Student: The target is aspartate 1-decarboxylase from an unclassified Candidatus Omnitrophota bacterium. What is its site like in a complex with this nanobody?

Target: MLRMMCKSKIQKARITKTKLYYEGSIGVDKKILEASNIYPNEIVQVLNLNNGSRLETYVIEEEENSGEIALYGPAARMGQVGDVIIIISRAMVEAKEVQNLKTKVVYVDDNNKIITK

Starting nanobody: QVQLVESGGGLVQAGGSLRLSCAASGLTDDIGAMAWFRRAPGKEREFVAAIGLRGGNTYYADSVKGRFTISRDHAKNTVSLQMNSLRPEDTAVYYCAAKDIGRISDMTDESKYNYWGQGTRVTVSA

Here is the predicted structure of the unmutated complex.
Amino acid sequence: MLRMMCKSKIQKARITKTKLYYEGSIGVDKKILEASNIYPNEIVQVLNLNNGSRLETYVIEEEENSGEIALYGPAARMGQVGDVIIIISRAMVEAKEVQNLKTKVVYVDDNNKIITK
Amino acid sequence: QVQLVESGGGLVQAGGSLRLSCAASGLTDDIGAMAWFRRAPGKEREFVAAIGLRGGNTYYADSVKGRFTISRDHAKNTVSLQMNSLRPEDTAVYYCAAKDIGRISDMTDESKYNYWGQGTRVTVSA
Repeated sequence: MLRMMCKSKIQKARITKTKLYYEGSIGVDKKILEASNIYPNEIVQVLNLNNGSRLETYVIEEEENSGEIALYGPAARMGQVGDVIIIISRAMVEAKEVQNLKTKVVYVDDNNKIITK
Repeated sequence: QVQLVESGGGLVQAGGSLRLSCAASGLTDDIGAMAWFRRAPGKEREFVAAIGLRGGNTYYADSVKGRFTISRDHAKNTVSLQMNSLRPEDTAVYYCAAKDIGRISDMTDESKYNYWGQGTRVTVSA
């Protein structure tokens, strides 16, 4: 039996750009993606603390160390620059392996720079 | 409005060097990258080099890697292309371009660049 588990999450990143008329996705600083074990084209959930919206879209890479977090296409309707979001990556895990899952949590500061905790 | 003006083109002997400059006006914090593209006679425009304006990372076409260096002068709002070890096949009109979006996959794709200069001619004689 497979269970859908939280594999990783990015805590409280700030949206830096929105572009409605662009190929739909969420752009994330490559360094943040690497730290959170999230790959390009991976489907993620985006949860917006400012307006309560939830969406799913795929991830694309923004420039490493840019601090860029961008909502493109339909996702741009779900937030605005300055909003604080949580990004959740999920995995299908065999029930017997659930106890071995270590959820990766990445924290960022107000400039979307990774914080060591 | 973003406007880009290239300079520094000219005639140079093979093995020589040139430095191209792109003066940008109207840049905002929303500009994600600037780049150089070139069009050789009878060919399509091709990517040369890009620099991300937020992260400072640089990207190069294989044909120029090790010979060309892209850099940014924040104080003067300019992006420069230092071209060393020039070859006759580097002969082209060189265009400065800028784009809003900092996607890594878009750095080399000319269709993603929103703003373009008029171009500066570089001729490399044998």

Tutor: The site combines an acidic stretch, target E61 to E68, with nearby K17, K19, Y22 and Y72. All structures and binding outcomes here are computed, not measured. Numbering runs sequentially along each chain.

Student: The first mutant is D106->L in CDR3, where the aspartate hydrogen-bonds to target Y22. What happens?

Tutor: It scores far below the start, and no reliable binding arrangement emerges. Leucine cannot make that hydrogen bond, which may explain the drop.

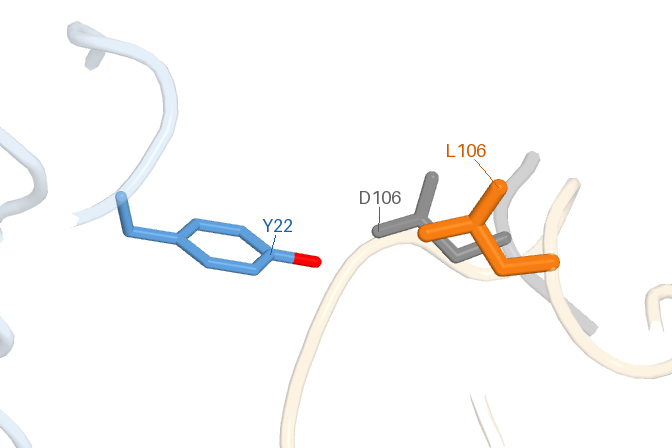
Binder D106->L beside target Y22, with the old side chain gray, the new one orange and target residues blue. The close-ups each come from a single predicted structure, whose polar contacts are dashed; a bond that most other predictions lack is treated as absent in the text.

Student: What about G55->Y in CDR2? The glycine backbone hydrogen-bonds to target E63.

Tutor: Computed binding goes down sharply, leaving the nanobody's placement uncertain. This turn probably needs glycine's small size or unusual backbone angles.

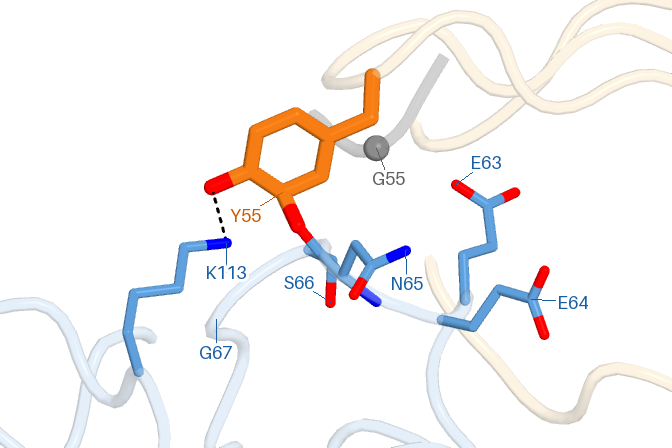
Binder G55->Y beside target E63 to G67.

Student: And I101->T in CDR3, where isoleucine rests against target K17 and Y72?

Tutor: This scores above the start and becomes the current lead. Threonine keeps target Y72 and trades K17 for Y22. A smaller, polar side chain may fit better beside those tyrosines.

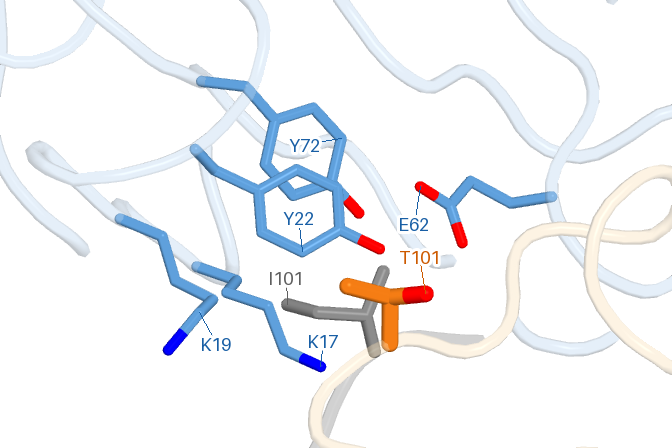
Binder I101->T among target K17, Y22 and Y72.

Student: R103->H comes with I104->K. The arginine contacts target Y22, I60 and Y72 and hydrogen-bonds to E23, S25 and E62. The isoleucine lies against target K30 and E61 to E63, pairing backbones with E61.

Tutor: The pair is computed to be unfavorable. Histidine only grazes target Y22, and lysine finds no lasting partner. Lost CDR3 packing is a likely cause, though neither mutation is isolated.

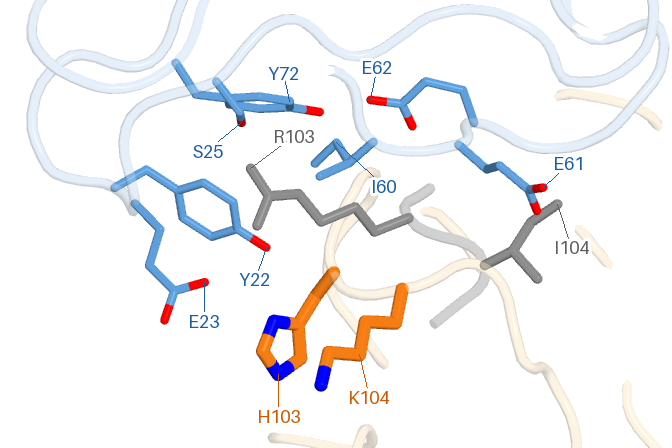
Binder R103->H and I104->K near target Y22, E23, I60 and E61.

Student: How does G55->N fare, at the glycine bonded to target E63?

Tutor: It scores far below the current lead, with no dependable complex. Even a modest polar side chain seems to disturb this turn.

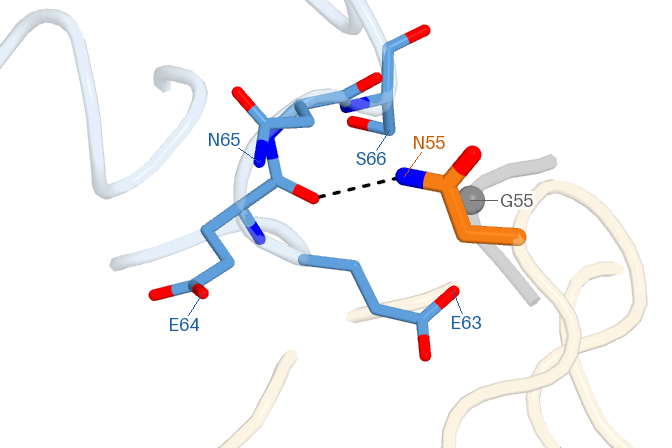
Binder G55->N beside target E63 to S66.

Student: Next is L53->I with N114->E. The leucine brushes target E63, and the asparagine has no consistent contact.

Tutor: Computed binding goes up, and both mutations join the current lead. Binder I53 still just brushes target E63, while binder E114 forms a salt bridge with target K19. That charge pairing plausibly helps, but the two effects cannot be separated.

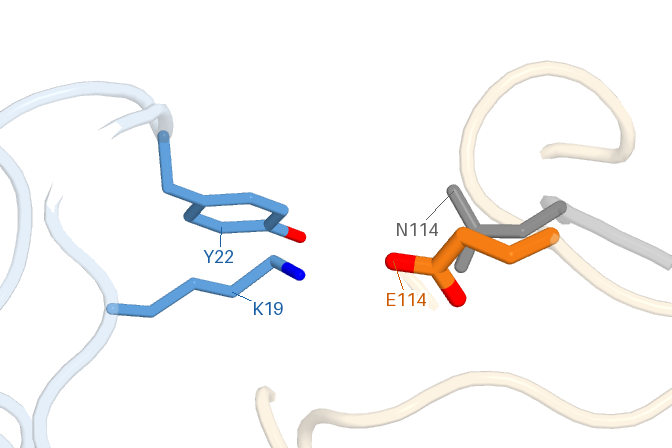
Binder N114->E near target K19 and Y22.

Student: What of G55->S with D100->L? The glycine bonds to target E63; the aspartate has a backbone hydrogen bond to target K17 and a salt bridge with K19.

Tutor: Together they are computed to be strongly unfavorable. Serine bonds to target E63 and touches S66, but leucine hardly reaches target Y22. The nanobody shifts, and its G56 loses a bond to target E63. Both turn distortion and the missing charge could contribute.

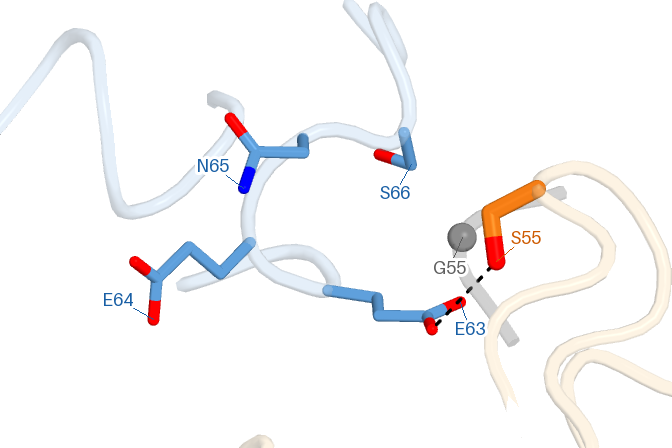
Binder G55->S beside target E63 to S66.

Student: In CDR1, G32->R replaces a glycine that only skims target E63.

Tutor: This mutant scores above the current lead and replaces it. Arginine hydrogen-bonds to the target's T16 backbone and lies against E68, forming a salt bridge. Its length and positive charge appear to suit this acidic edge.

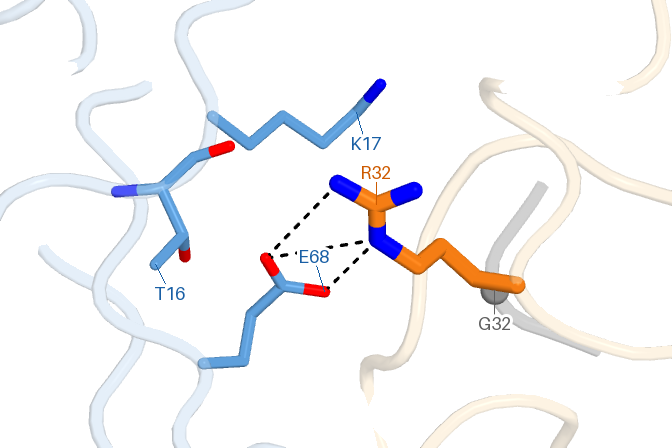
Binder G32->R near target T16, K17 and E68.

Student: And G52->H in CDR2, at another glycine that skims target E63?

Tutor: Computed binding goes down steeply. Histidine presses against target E63, but binder R54, G55 and N57 lose hydrogen bonds to target S66, E63 and E64, respectively. The ring probably crowds the two loops apart.

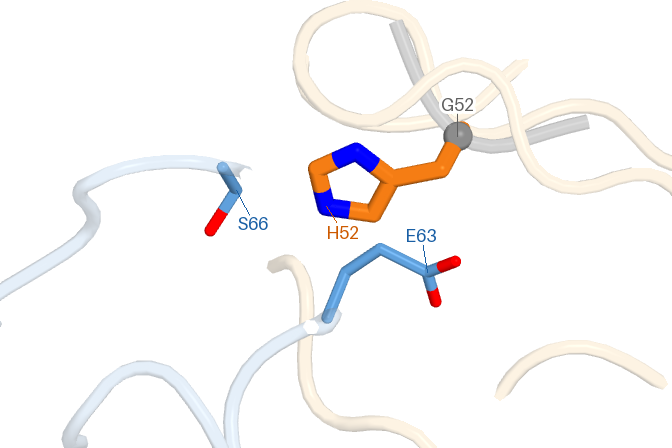
Binder G52->H beside target E63 and S66.

Student: Consider Y59->N with R103->I. The tyrosine lightly touches target E63. The arginine salt-bridges target E23, contacts I60 and bonds through its backbone to E62.

Tutor: Computed binding is about unchanged, so the current lead stays. Asparagine has no stable contact, while isoleucine keeps the backbone bond and nestles against target Y22, I60 and Y72. Hydrophobic packing may offset the lost salt bridge.

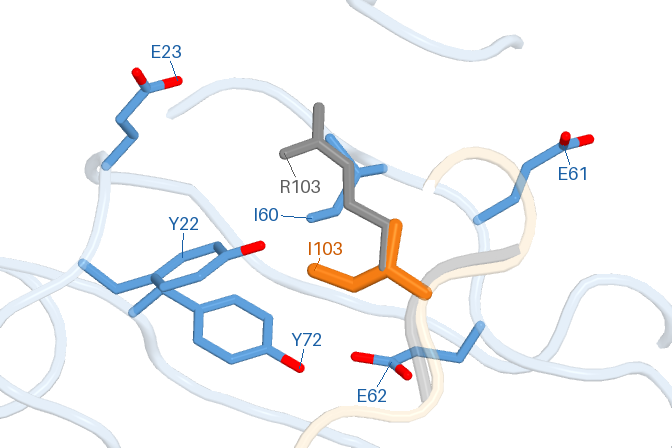
Binder R103->I among target Y22, E23, I60 and Y72.

Student: What does R54->H do? This arginine touches target S66, bonds to its backbone and salt-bridges E68.

Tutor: It scores about level and is not kept. Histidine retains only the packing against target S66, while binder R103 gains contacts with target Y22, E23 and S25, perhaps compensating.

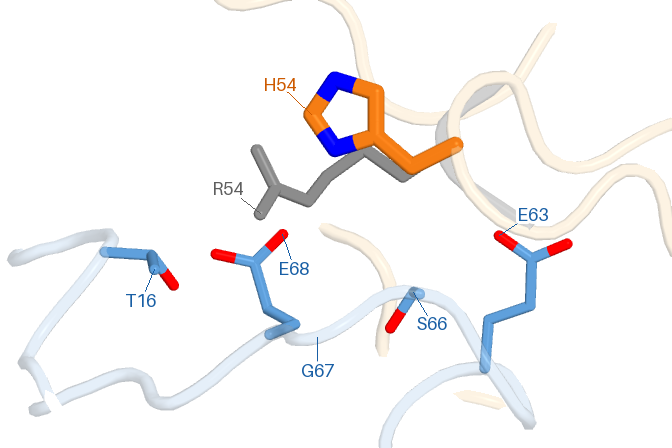
Binder R54->H near target S66 and E68.

Student: Then G55->T with M107->H? The glycine bonds to target E63, which the methionine scarcely reaches.

Tutor: The mutant scores below the current lead. Both new residues hydrogen-bond to target E63, but binder R32 and R54 lose their bonds to target T16 and S66. Replacing the glycine may again unsettle the loop, although the pairing obscures the cause.

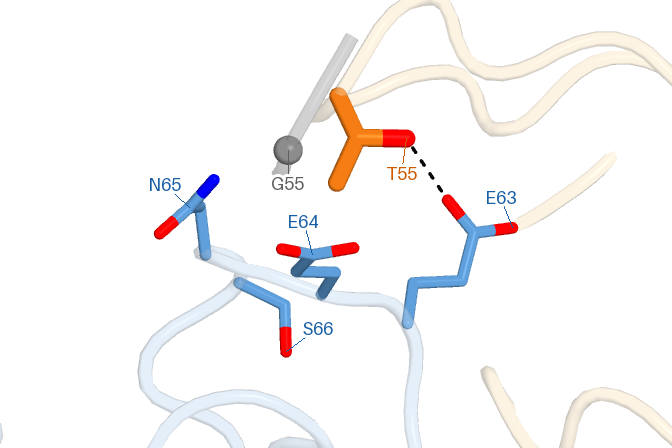
Binder G55->T beside target E63 to S66.

Student: How about R32->Q, at the arginine engaging target T16 and E68?

Tutor: It is computed to be unfavorable. Glutamine touches and hydrogen-bonds to target E68 but lacks the salt bridge and the T16 bond, suggesting that charge and reach matter here.

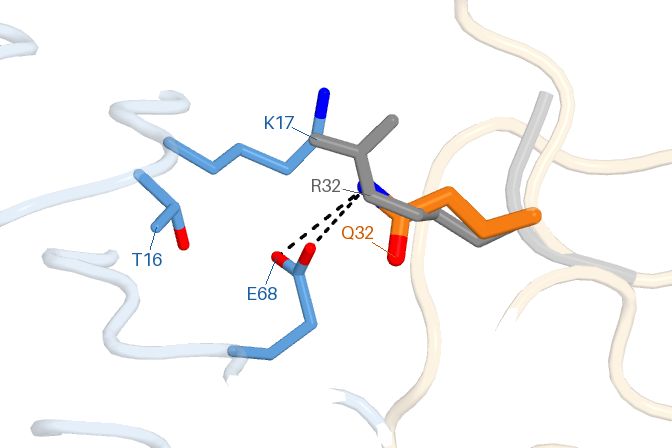
Binder R32->Q near target T16, K17 and E68.

Student: D30->E lengthens a CDR1 aspartate that just grazes target K17.

Tutor: Computed binding holds roughly steady, and the current lead stands. Glutamate forms a salt bridge with target K17, but the cost of shedding water and ordering a flexible side chain may cancel the gain.

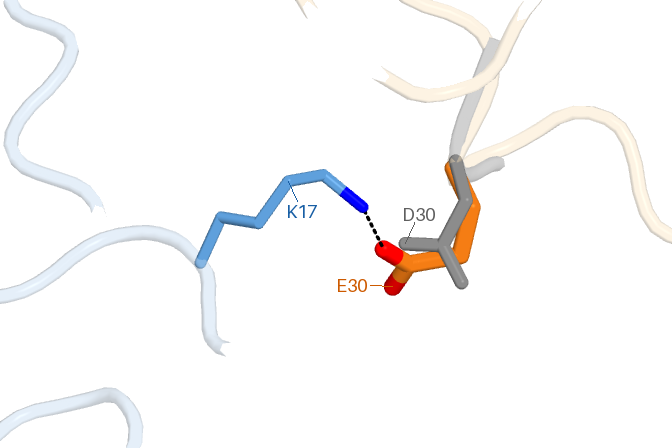
Binder D30->E beside target K17.

Student: What about R54->K with G102->F? The arginine engages target S66 and E68, and the glycine backbone bonds to target E62 and E63.

Tutor: Computed binding goes down. Lysine keeps the target S66 packing and E68 salt bridge, but not the S66 bond. Phenylalanine leans on target E63 without glycine's backbone bonds. Bulk may displace CDR3, though either mutation could contribute.

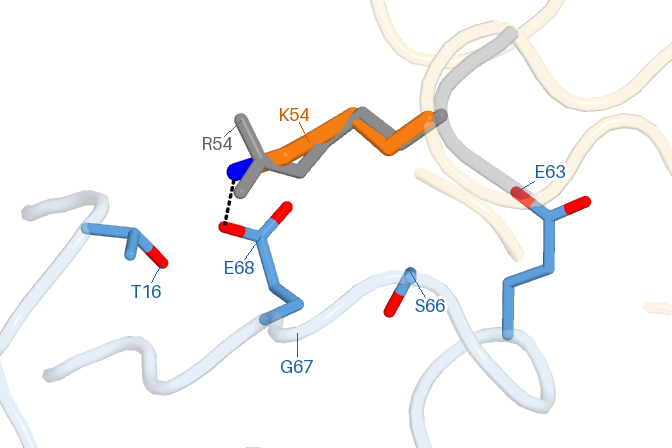
Binder R54->K near target S66 and E68.

Student: R54->S changes that same arginine, alongside I104->G, where isoleucine covers target K30 and E61 to E63.

Tutor: This scores far below the current lead. Serine touches target S66 and hydrogen-bonds to E68, while glycine makes only faint contact with target E61. Weakening both loops together probably loosens the interface.

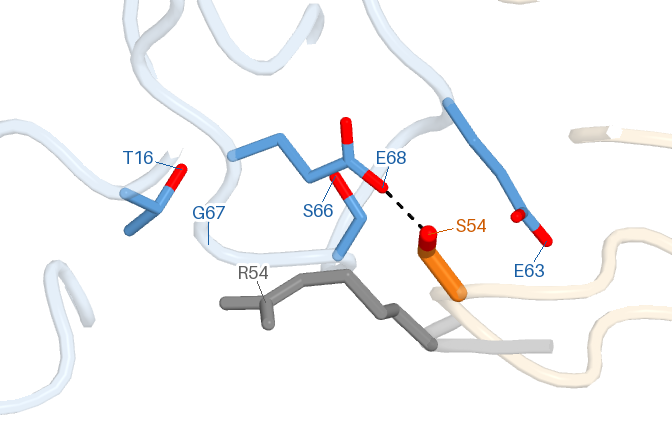
Binder R54->S near target S66 and E68.

Student: And I104->G alone, starting from those same isoleucine contacts?

Tutor: It is computed to be unfavorable, though less so, implying that R54->S adds to the pair's loss. Glycine gives up the packing and the backbone pairing with target E61, and binder D100 loses bonds to target K17 and K19. A side chain here seems to steady CDR3.

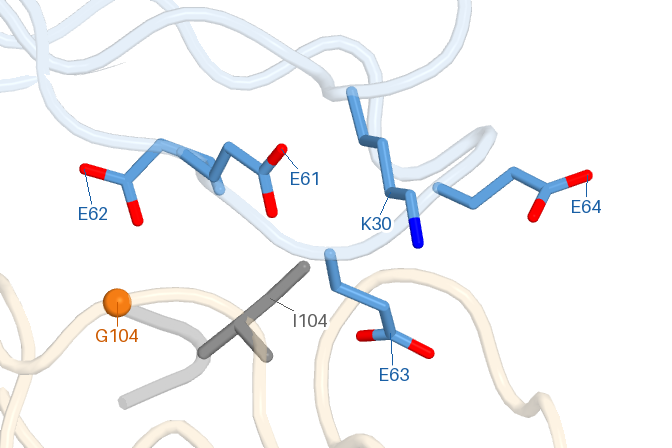
Binder I104->G near target K30 and E61 to E64.

Student: What happens with I104->Q at that spot against target K30 and E61 to E63?

Tutor: It scores about the same as the current lead and is not carried forward. Glutamine preserves backbone pairing with target E61, contacts E61 and E63, and bonds to the E64 backbone. Apparently a polar side chain can serve if it supports that pairing.

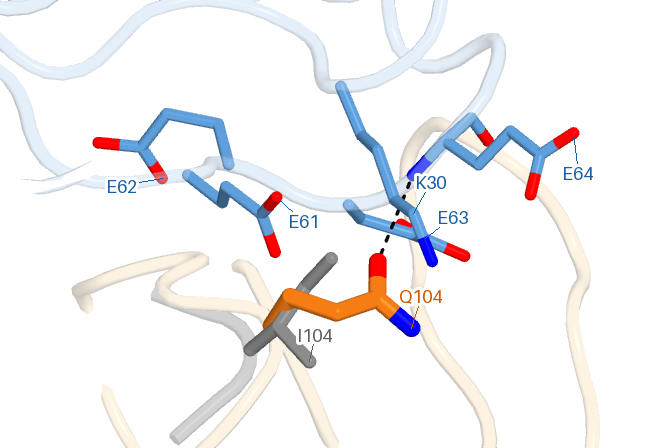
Binder I104->Q near target K30 and E61 to E64.

Student: Which design is best overall?

Tutor: The one carrying G32->R, L53->I, I101->T and N114->E. Its predicted binding scores far above the start, with a confidently modelled interface.

Final nanobody: QVQLVESGGGLVQAGGSLRLSCAASGLTDDIRAMAWFRRAPGKEREFVAAIGIRGGNTYYADSVKGRFTISRDHAKNTVSLQMNSLRPEDTAVYYCAAKDTGRISDMTDESKYEYWGQGTRVTVSA

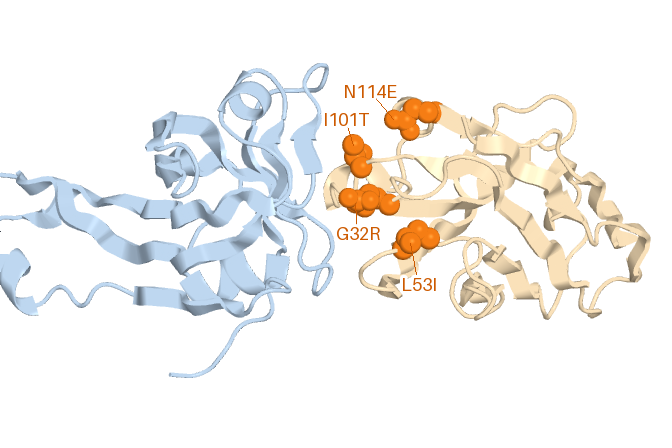
The final complex, with the target pale blue, the binder pale orange and side chains differing from the start as orange spheres.

Student: What does this target want from a binder?

Tutor: The predictions favor close backbone hydrogen bonding along target E61 to E63, supplied by binder G55, G56, N57 and G102 to I104. Binder position 104 needs a side chain that packs there, such as isoleucine or glutamine.

Around that core, they favor complementary charges: binder R32 facing target E68, and binder D100 and E114 facing target K19. Small polar residues, binder T101 and D106, suit target Y22. Binder position 54 tolerates histidine, and 103 appears to accept isoleucine.

They argue against replacing binder G55, adding bulk at G52 or possibly G102, putting leucine at 106, neutralizing R32 or removing the side chain at 104. New contacts that cost existing backbone bonds are generally a poor trade in these models.